Minibinder variants against a Bacillaceae accessory Sec system S-layer assembly protein

The binder covered two exposed strand edges in the C-terminal part of the accessory Sec system S-layer assembly protein, along with nearby hydrophobic side chains and loops. All structures were predicted and all binding outcomes were inferred from them, with nothing measured.

Target sequence: MGLFGKKQKKAENVAVEEKIETATAEEAVSTDADAVHTKLVFHEEWQPSTQEKYVLMFRHQQLPSLKPNQISISGIRLTRFEEDILVEAFIRNTLSRAVQFDMVDLVLLDEEGQPIVKGSFDLSEMGELPALSCVPWRFFFEEESLLTDTIPEEGWTIAFELKSQAAEHQLDLEPNWKEQLSQAQIEHLQQIVADLPELKEDEVNFMGLEAVLKEDASFAVTVFIRNGSSKAISIEQLPLIVEDADGDQVCQGGFALNDFAVQPNTTKPWTFIFPEPLVQKKNPNLSSWKVYVPNA

Starting binder: MFIQRFRFEFDPERGRATVKASWEDYDPRRRRYTLLARLPFEVEEFEDDGEYYTVRLRSPGGHVLSLRFERDR

The predicted pose of the binder on its target:
Amino acid sequence: MGLFGKKQKKAENVAVEEKIETATAEEAVSTDADAVHTKLVFHEEWQPSTQEKYVLMFRHQQLPSLKPNQISISGIRLTRFEEDILVEAFIRNTLSRAVQFDMVDLVLLDEEGQPIVKGSFDLSEMGELPALSCVPWRFFFEEESLLTDTIPEEGWTIAFELKSQAAEHQLDLEPNWKEQLSQAQIEHLQQIVADLPELKEDEVNFMGLEAVLKEDASFAVTVFIRNGSSKAISIEQLPLIVEDADGDQVCQGGFALNDFAVQPNTTKPWTFIFPEPLVQKKNPNLSSWKVYVPNA
Amino acid sequence: MFIQRFRFEFDPERGRATVKASWEDYDPRRRRYTLLARLPFEVEEFEDDGEYYTVRLRSPGGHVLSLRFERDR
């Protein structure tokens, strides 16, 4: 019995295996001299019957050729068990070395490229996939993971899902924020971040969340500091200005921040407090407002 | 919703960095930004000390935004 995908943590994004297969398939009509072929191997627990072995060999021979240094997944068969789905697929390695997989995200697509179901699978049990080799594997998708009401009998594909920055872009709360906020408030902030457009990799931005004139006449502004880069950032100096709905300056000040870091691909909320002497408009119109780094 | 975007490009071999800054309006109904204005921030100072890129941005009015980007490896 082959152990085929284990129960997985939640799946996240739209598939990108189509792009990977497209890149590998660009040489589908190339000469045999350019083609890279794999040897079909079976994991010790697969144990195919003679008939199954011939079918898999035939299907393997029909796969499009690959270029060197690729990892590919190609569907073999989809089987339904009530509402659950079992997908058999070939995984091909054209690297010059063996590959060890761990967690892999997969998506099943319909004929029009729309997601049917997603899953995350721990492939550590596969062991190493040798250089220039192909192994069949089984992936079980639970009914709860279905994204559609219908599952096509044909025209489907299976693909690796590249985790997008949106899937990895998370709320980064300092410990004291975690202690002070309720779970519902945390979930609300997480939903706000999930609903924002994806950041570019070279991007840092600032977005106002909340502005409050406090009872002691100080002014508090809460800002999302958003880091789209693959590098952690820290802010040493941050000058801020707040304008109200009338276009009037409410407050302005500079903040020197120590040990303030925003992790790669995260959004961190922070509250900046302008003491009363820096508050220039005592009755601001906060029906609309802006916070920004002064640019004039 | 109003945002201020900064996009960075680093060239450590030439010892320089550039920035593009803009005002943008986020429409939560459409879940996208609309460019309102490009902003005249300049990189005043860029330092690569092997562990960090340190970037100081200056506005025409003399306000300074100072950021460090952690180099990994």

The binder had 73 residues, so higher numbers belong to the target, and lower ones to the binder unless stated otherwise. Binder strand 1 paired with the target's backbone from Asp202 to Phe206, and strand 6 from Ala232 to Gln237. Each variant was made from the current lead, initially the starting binder, and compared with it.

1. In simulations of the complex, the S59L variant was predicted to bind less favorably than the current lead. On strand 5, Ser59 had rested against target Asn295, whereas leucine reached Pro239 and Val293. His63 lost Pro294 and Leu65 lost Val293, suggesting that the larger side chain crowded its neighbors.

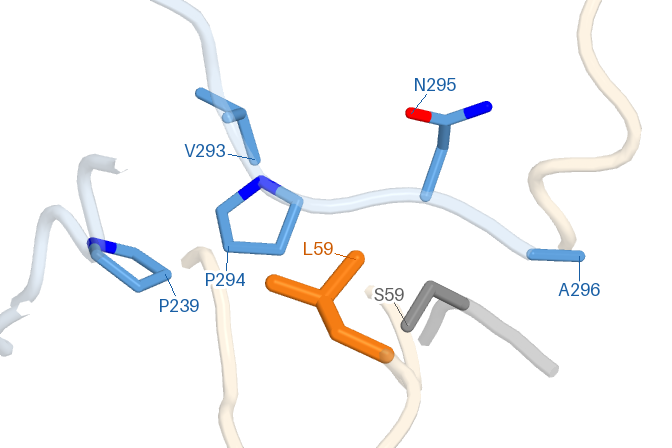
S59L, with the old side chain in gray, the new one in orange, and target residues including Pro239, Val293 and Asn295 in blue. Only one of the repeated predictions is pictured each time, with dashes for its possible hydrogen bonds; some don't hold up in repeat predictions, and the text doesn't count them.

2. The R68D form was predicted to grip the target less tightly. On strand 6, Arg68 had paired with the Ser234 backbone and formed a salt bridge to Glu236. The pose shifted, leaving aspartate bonded to the Gln100 backbone and near the like-charged Asp102. An acid probably suited the Glu236 site poorly.

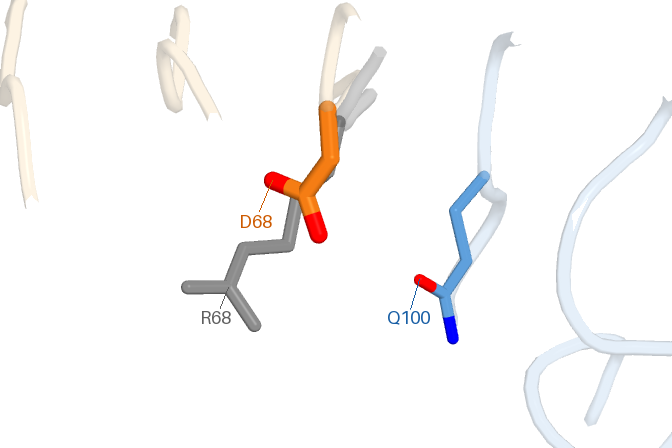
R68D beside target Gln100, with the old binder laid onto the new pose.

3. F69A left the design a weaker binder in the model. Phe69, on strand 6, had packed against target Val204 and Ile233, while alanine only grazed Ala232 and Ile233. Removing the ring likely cost hydrophobic packing that spanned both target strands.

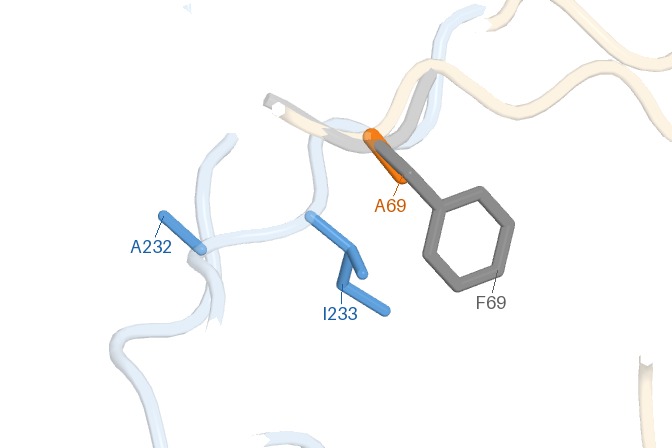
F69A beside target Ala232 and Ile233, with the old binder laid onto the new pose.

4. The variant with I3T, F6M and R7K, all on strand 1, lost predicted affinity. Thr3 kept target Met207 but dropped Asn205, and Met6 retained the phenylalanine's partners. Lys7 exchanged the Asp202 salt bridge for a hydrogen bond to the Glu201 backbone. Any of the swaps could have contributed.

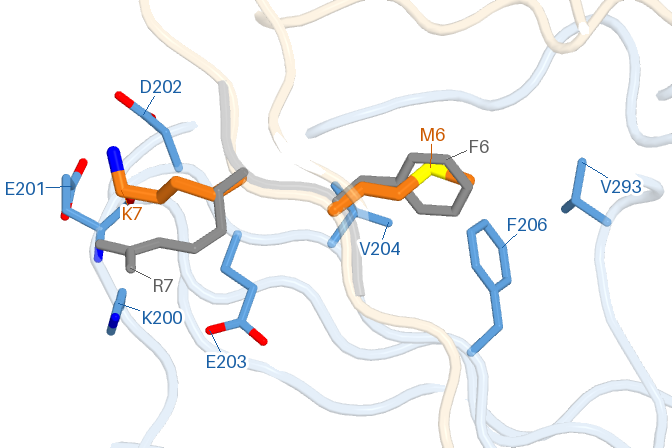
F6M and R7K with target Lys200 through Val204, Phe206 and Val293.

5. With W23Y, S59L and G61F, the binder was computed to bind far less favorably. In a shifted pose, Tyr23 on strand 2 lost Asn295 and only brushed Tyr292, while Phe61 in a loop found no steady partner. Leu59 again reached Pro239 and Val293, and His63 lost Pro294 and Gln252. S59L had been unfavorable alone and plausibly explained part of the drop.

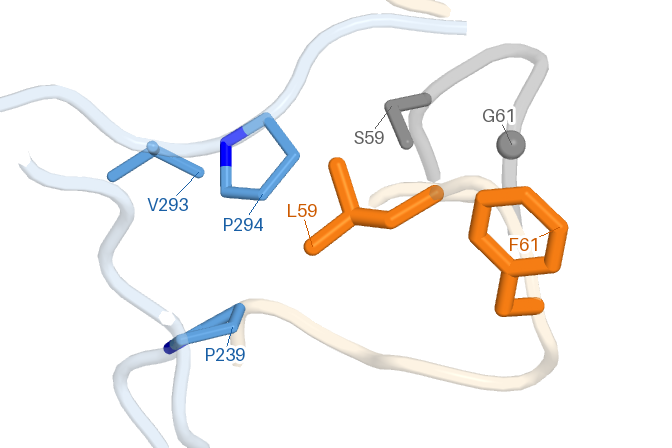
S59L and G61F near target Pro239, Val293 and Pro294, with the old binder laid onto the new pose.

6. The form carrying F6V, Y33W and S66E had a looser predicted grip. Val6 kept its backbone bond to Val204 but no longer reached Phe206 or Val293. Trp33 on strand 3 stayed on Pro197, and Glu66 on strand 6 hydrogen-bonded to Gln237 where serine had bonded to Glu236. Lost packing at position 6 was one possible cause.

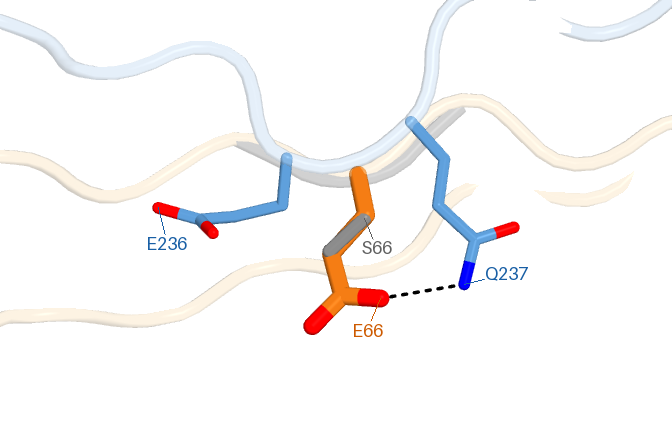
S66E with target Glu236 and Gln237.

7. R5N, P40S and E70Y left an about equally good binder by prediction, but in a different pose. Asn5 bonded to target Ser72 in place of arginine's salt bridge to Glu203, and loop residue Ser40 had no stable contact. Position 70 moved from Ala232 to Ala98, Val99 and Glu128. The tie therefore said little about the original site, and the swaps were not kept.

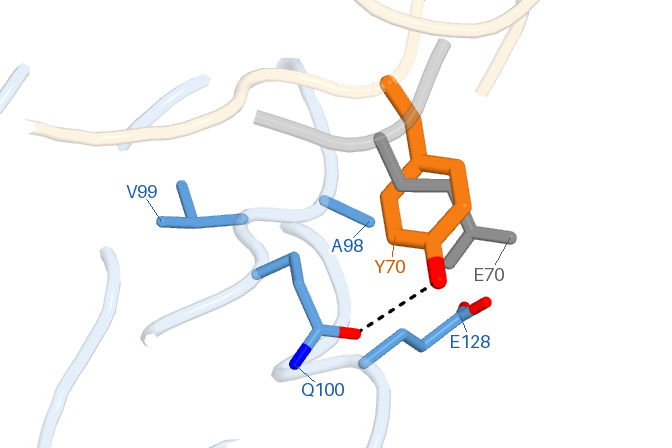
E70Y with target Ala98, Val99, Gln100 and Glu128, the old binder laid onto the new pose.

8. The F2W variant roughly kept its computed affinity. Phe2, early in strand 1, had lain against Lys290 and Tyr292, whereas tryptophan only skimmed Lys290 and nearby residues. Close aromatic packing here seemed dispensable, and the current lead stayed unchanged.

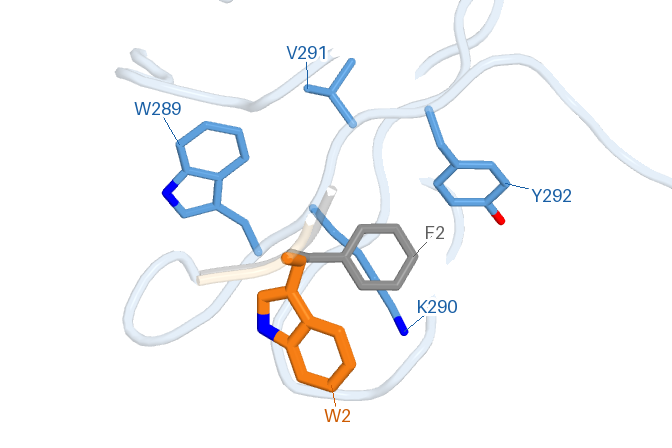
F2W with target Trp289 through Tyr292.

9. In simulations, the W23F variant was predicted to bind more favorably, and it became the current lead. Phenylalanine touched the same Tyr292 and Asn295 as tryptophan, and Met1 gained contact with Leu196. The smaller, nonpolar ring may have fitted more easily, but the contacts did not clearly explain the gain.

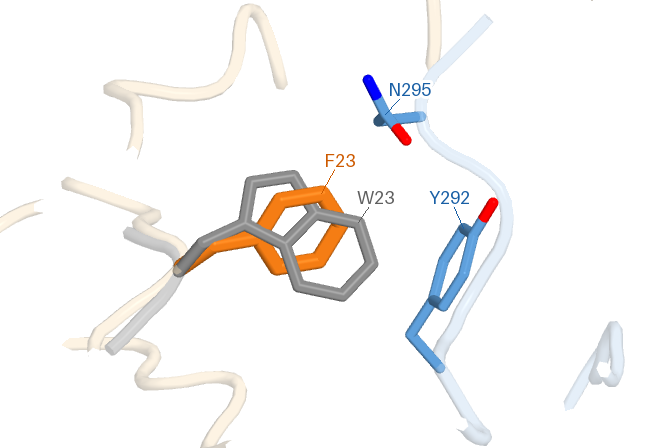
W23F with target Tyr292 and Asn295.

10. The R7Q, L67V and R71K form was predicted to hold the target far less tightly. The binder adopted another pose, with Gln7 at target Pro68 and Gln70 and the Asp202 salt bridge gone. Val67 on strand 6 met Phe101 instead of Ile235, and loop residue Lys71 grazed Arg97. The relocation obscured each swap's role.

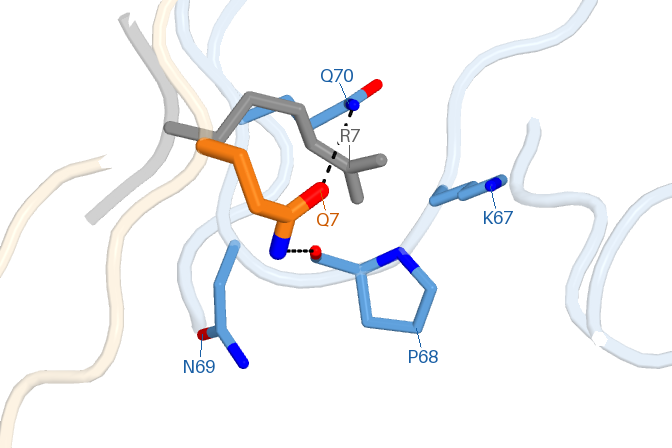
R7Q with target Lys67 through Gln70, the old binder laid onto the new pose.

11. F2L, Y26W and S66V made a stronger predicted binder, and all were carried forward. On strand 2, Tyr26 had touched only Pro197 in the current lead, while tryptophan added Leu196 and a hydrogen bond to the Asp195 backbone. Arg31 also gained bonds to that backbone stretch. Val66 kept the strand pairing and replaced a side-chain hydrogen bond to Glu236 with packing, while Leu2 retained only Lys290. The broader ring and valine's preference for strands may both have helped, though neither was tested alone.

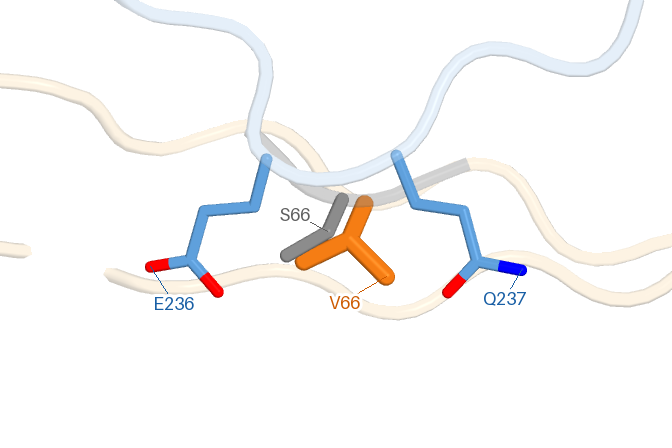
S66V with target Glu236 and Gln237.

12. The I3M, Y33H and S59F variant lost modelled affinity. Met3 and His33 kept their predecessors' partners, and Phe59 added Val293 to Asn295. However, Trp26 lost its hold on Asp195 and Leu196, which may have outweighed the added packing.

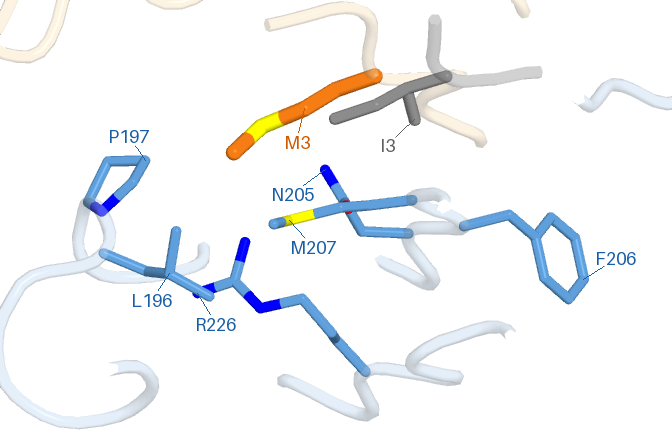
I3M among target residues including Pro197, Asn205 and Met207.

13. In simulations, the variant combining Q4H, F6I and R7D was predicted to bind far less favorably. No reliable pose emerged, so its contacts could not be read. Gln4 had bonded to Phe206 and Val293, Phe6 had packed against both, and Arg7 had paired with Asp202. Disturbed packing and an acid facing Asp202 and Glu203 were plausible causes.

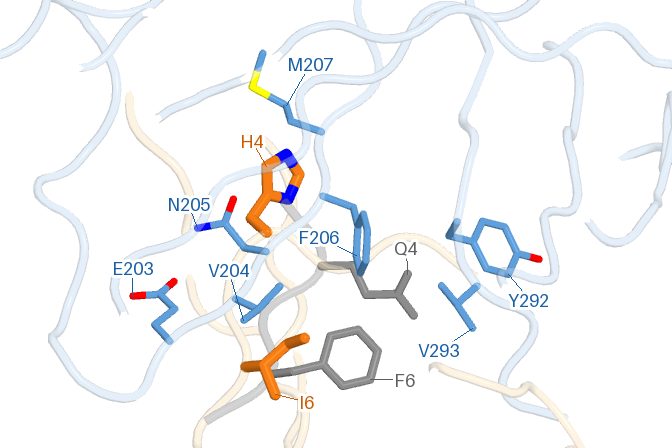
Q4H and F6I near target Phe206, Tyr292 and Val293, with the variant laid onto the earlier design's pose.

14. The W26Y, S59T and D72E form gripped far less tightly in the model. Tyr26 kept Asp195 and Pro197 but lost Leu196, as did Arg31. Thr59 stayed on Asn295, and loop residue Glu72 brushed Ser230 instead of Lys231. These modest changes did not fully account for so large a drop.

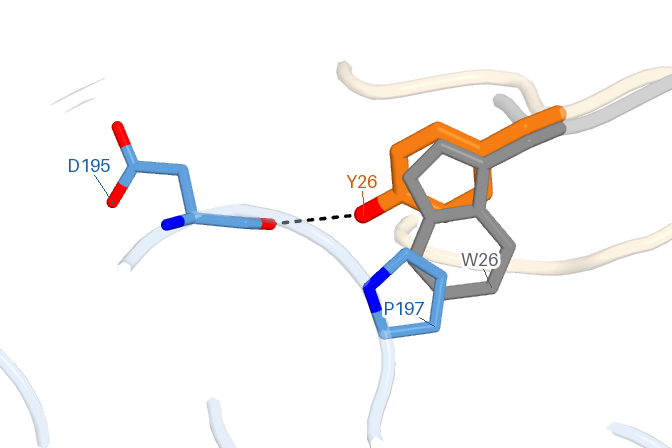
W26Y with target Asp195 and Pro197, the old binder laid onto the new pose.

15. S59D, L65A and E70D left a binder predicted to be weaker. Asp59 gained Pro294 and a bond to the Ala296 backbone, and Asp70 stayed paired with Ala232. Ala65 gave up leucine's packing against Leu238 and Pro239, and Leu67 lost Ile235. Thinner hydrophobic cover along strand 6 was a likely contributor.

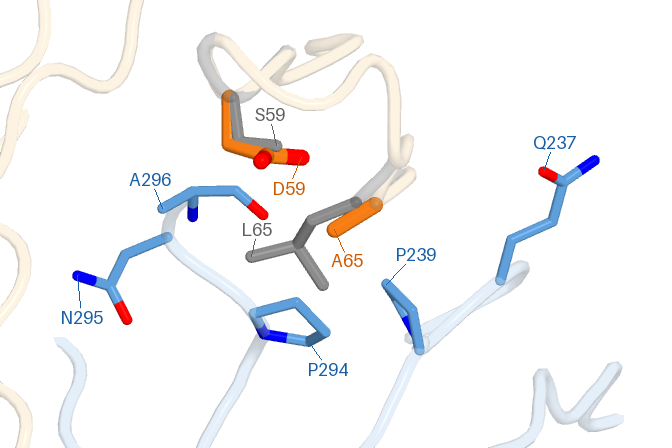
S59D and L65A near target Gln237, Pro239 and Pro294 through Ala296, with the old binder laid onto the new pose.

16. The F6H variant lost computed affinity. Histidine preserved the Val204 backbone bond and the Phe206 contact but lost Val293. A smaller, polar ring probably suited this hydrophobic patch less well.

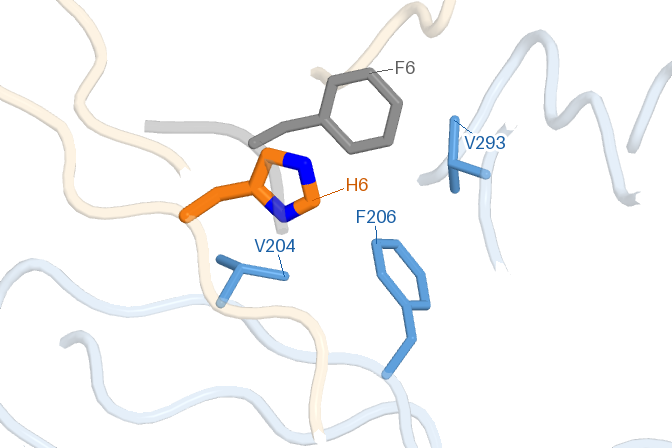
F6H with target Val204, Phe206 and Val293.

17. The M1G, Y33S and H63Y variant was computed to bind about as favorably as the current lead and was not adopted. Gly1 and Ser33 lost Met207 and Pro197, respectively, while Tyr63 on strand 6 added Pro239 and a hydrogen bond to Gln252. Phe6 also lost Val293, and Arg7 its salt bridge. Gains may have offset losses, or these contacts may have mattered little individually.

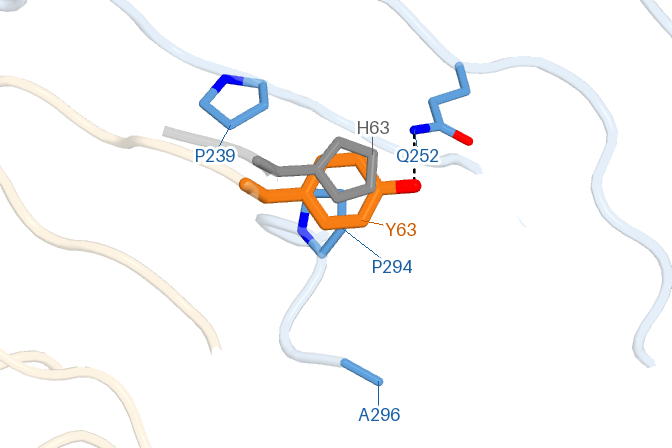
H63Y with target Pro239, Gln252, Pro294 and Ala296.

The best design was variant 11, which carried F2L, W23F, Y26W and S66V. It was predicted to bind far better than the start, with a confidently modelled interface.

Final binder: MLIQRFRFEFDPERGRATVKASFEDWDPRRRRYTLLARLPFEVEEFEDDGEYYTVRLRSPGGHVLVLRFERDR

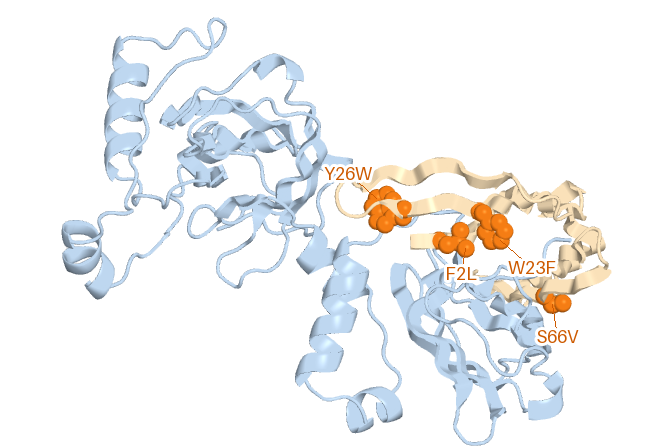
The final complex, with the target pale blue, the binder pale orange, and side chains that differ from the start as orange spheres.

The predictions favored backbone pairing with both target strand edges, supported by large hydrophobic side chains. Single swaps pointed to Phe6 against target Phe206 and Val293, Phe69 against Val204 and Ile233, a positive Arg68 beside Glu236, and phenylalanine over tryptophan at position 23 near Tyr292. Combined swaps gave less certain support to Trp26 over Asp195 to Pro197, valine at 66, leucines at 65 and 67, and Gln4 and Arg7 on strand 1. Position 2 tolerated different hydrophobic residues.

The predictions disfavored an acid at 68, alanine at 69, and every variant that replaced Phe6. They also favored leaving a small serine at 59 beside target Asn295, since all variants that changed it fared worse, although only leucine was tested alone.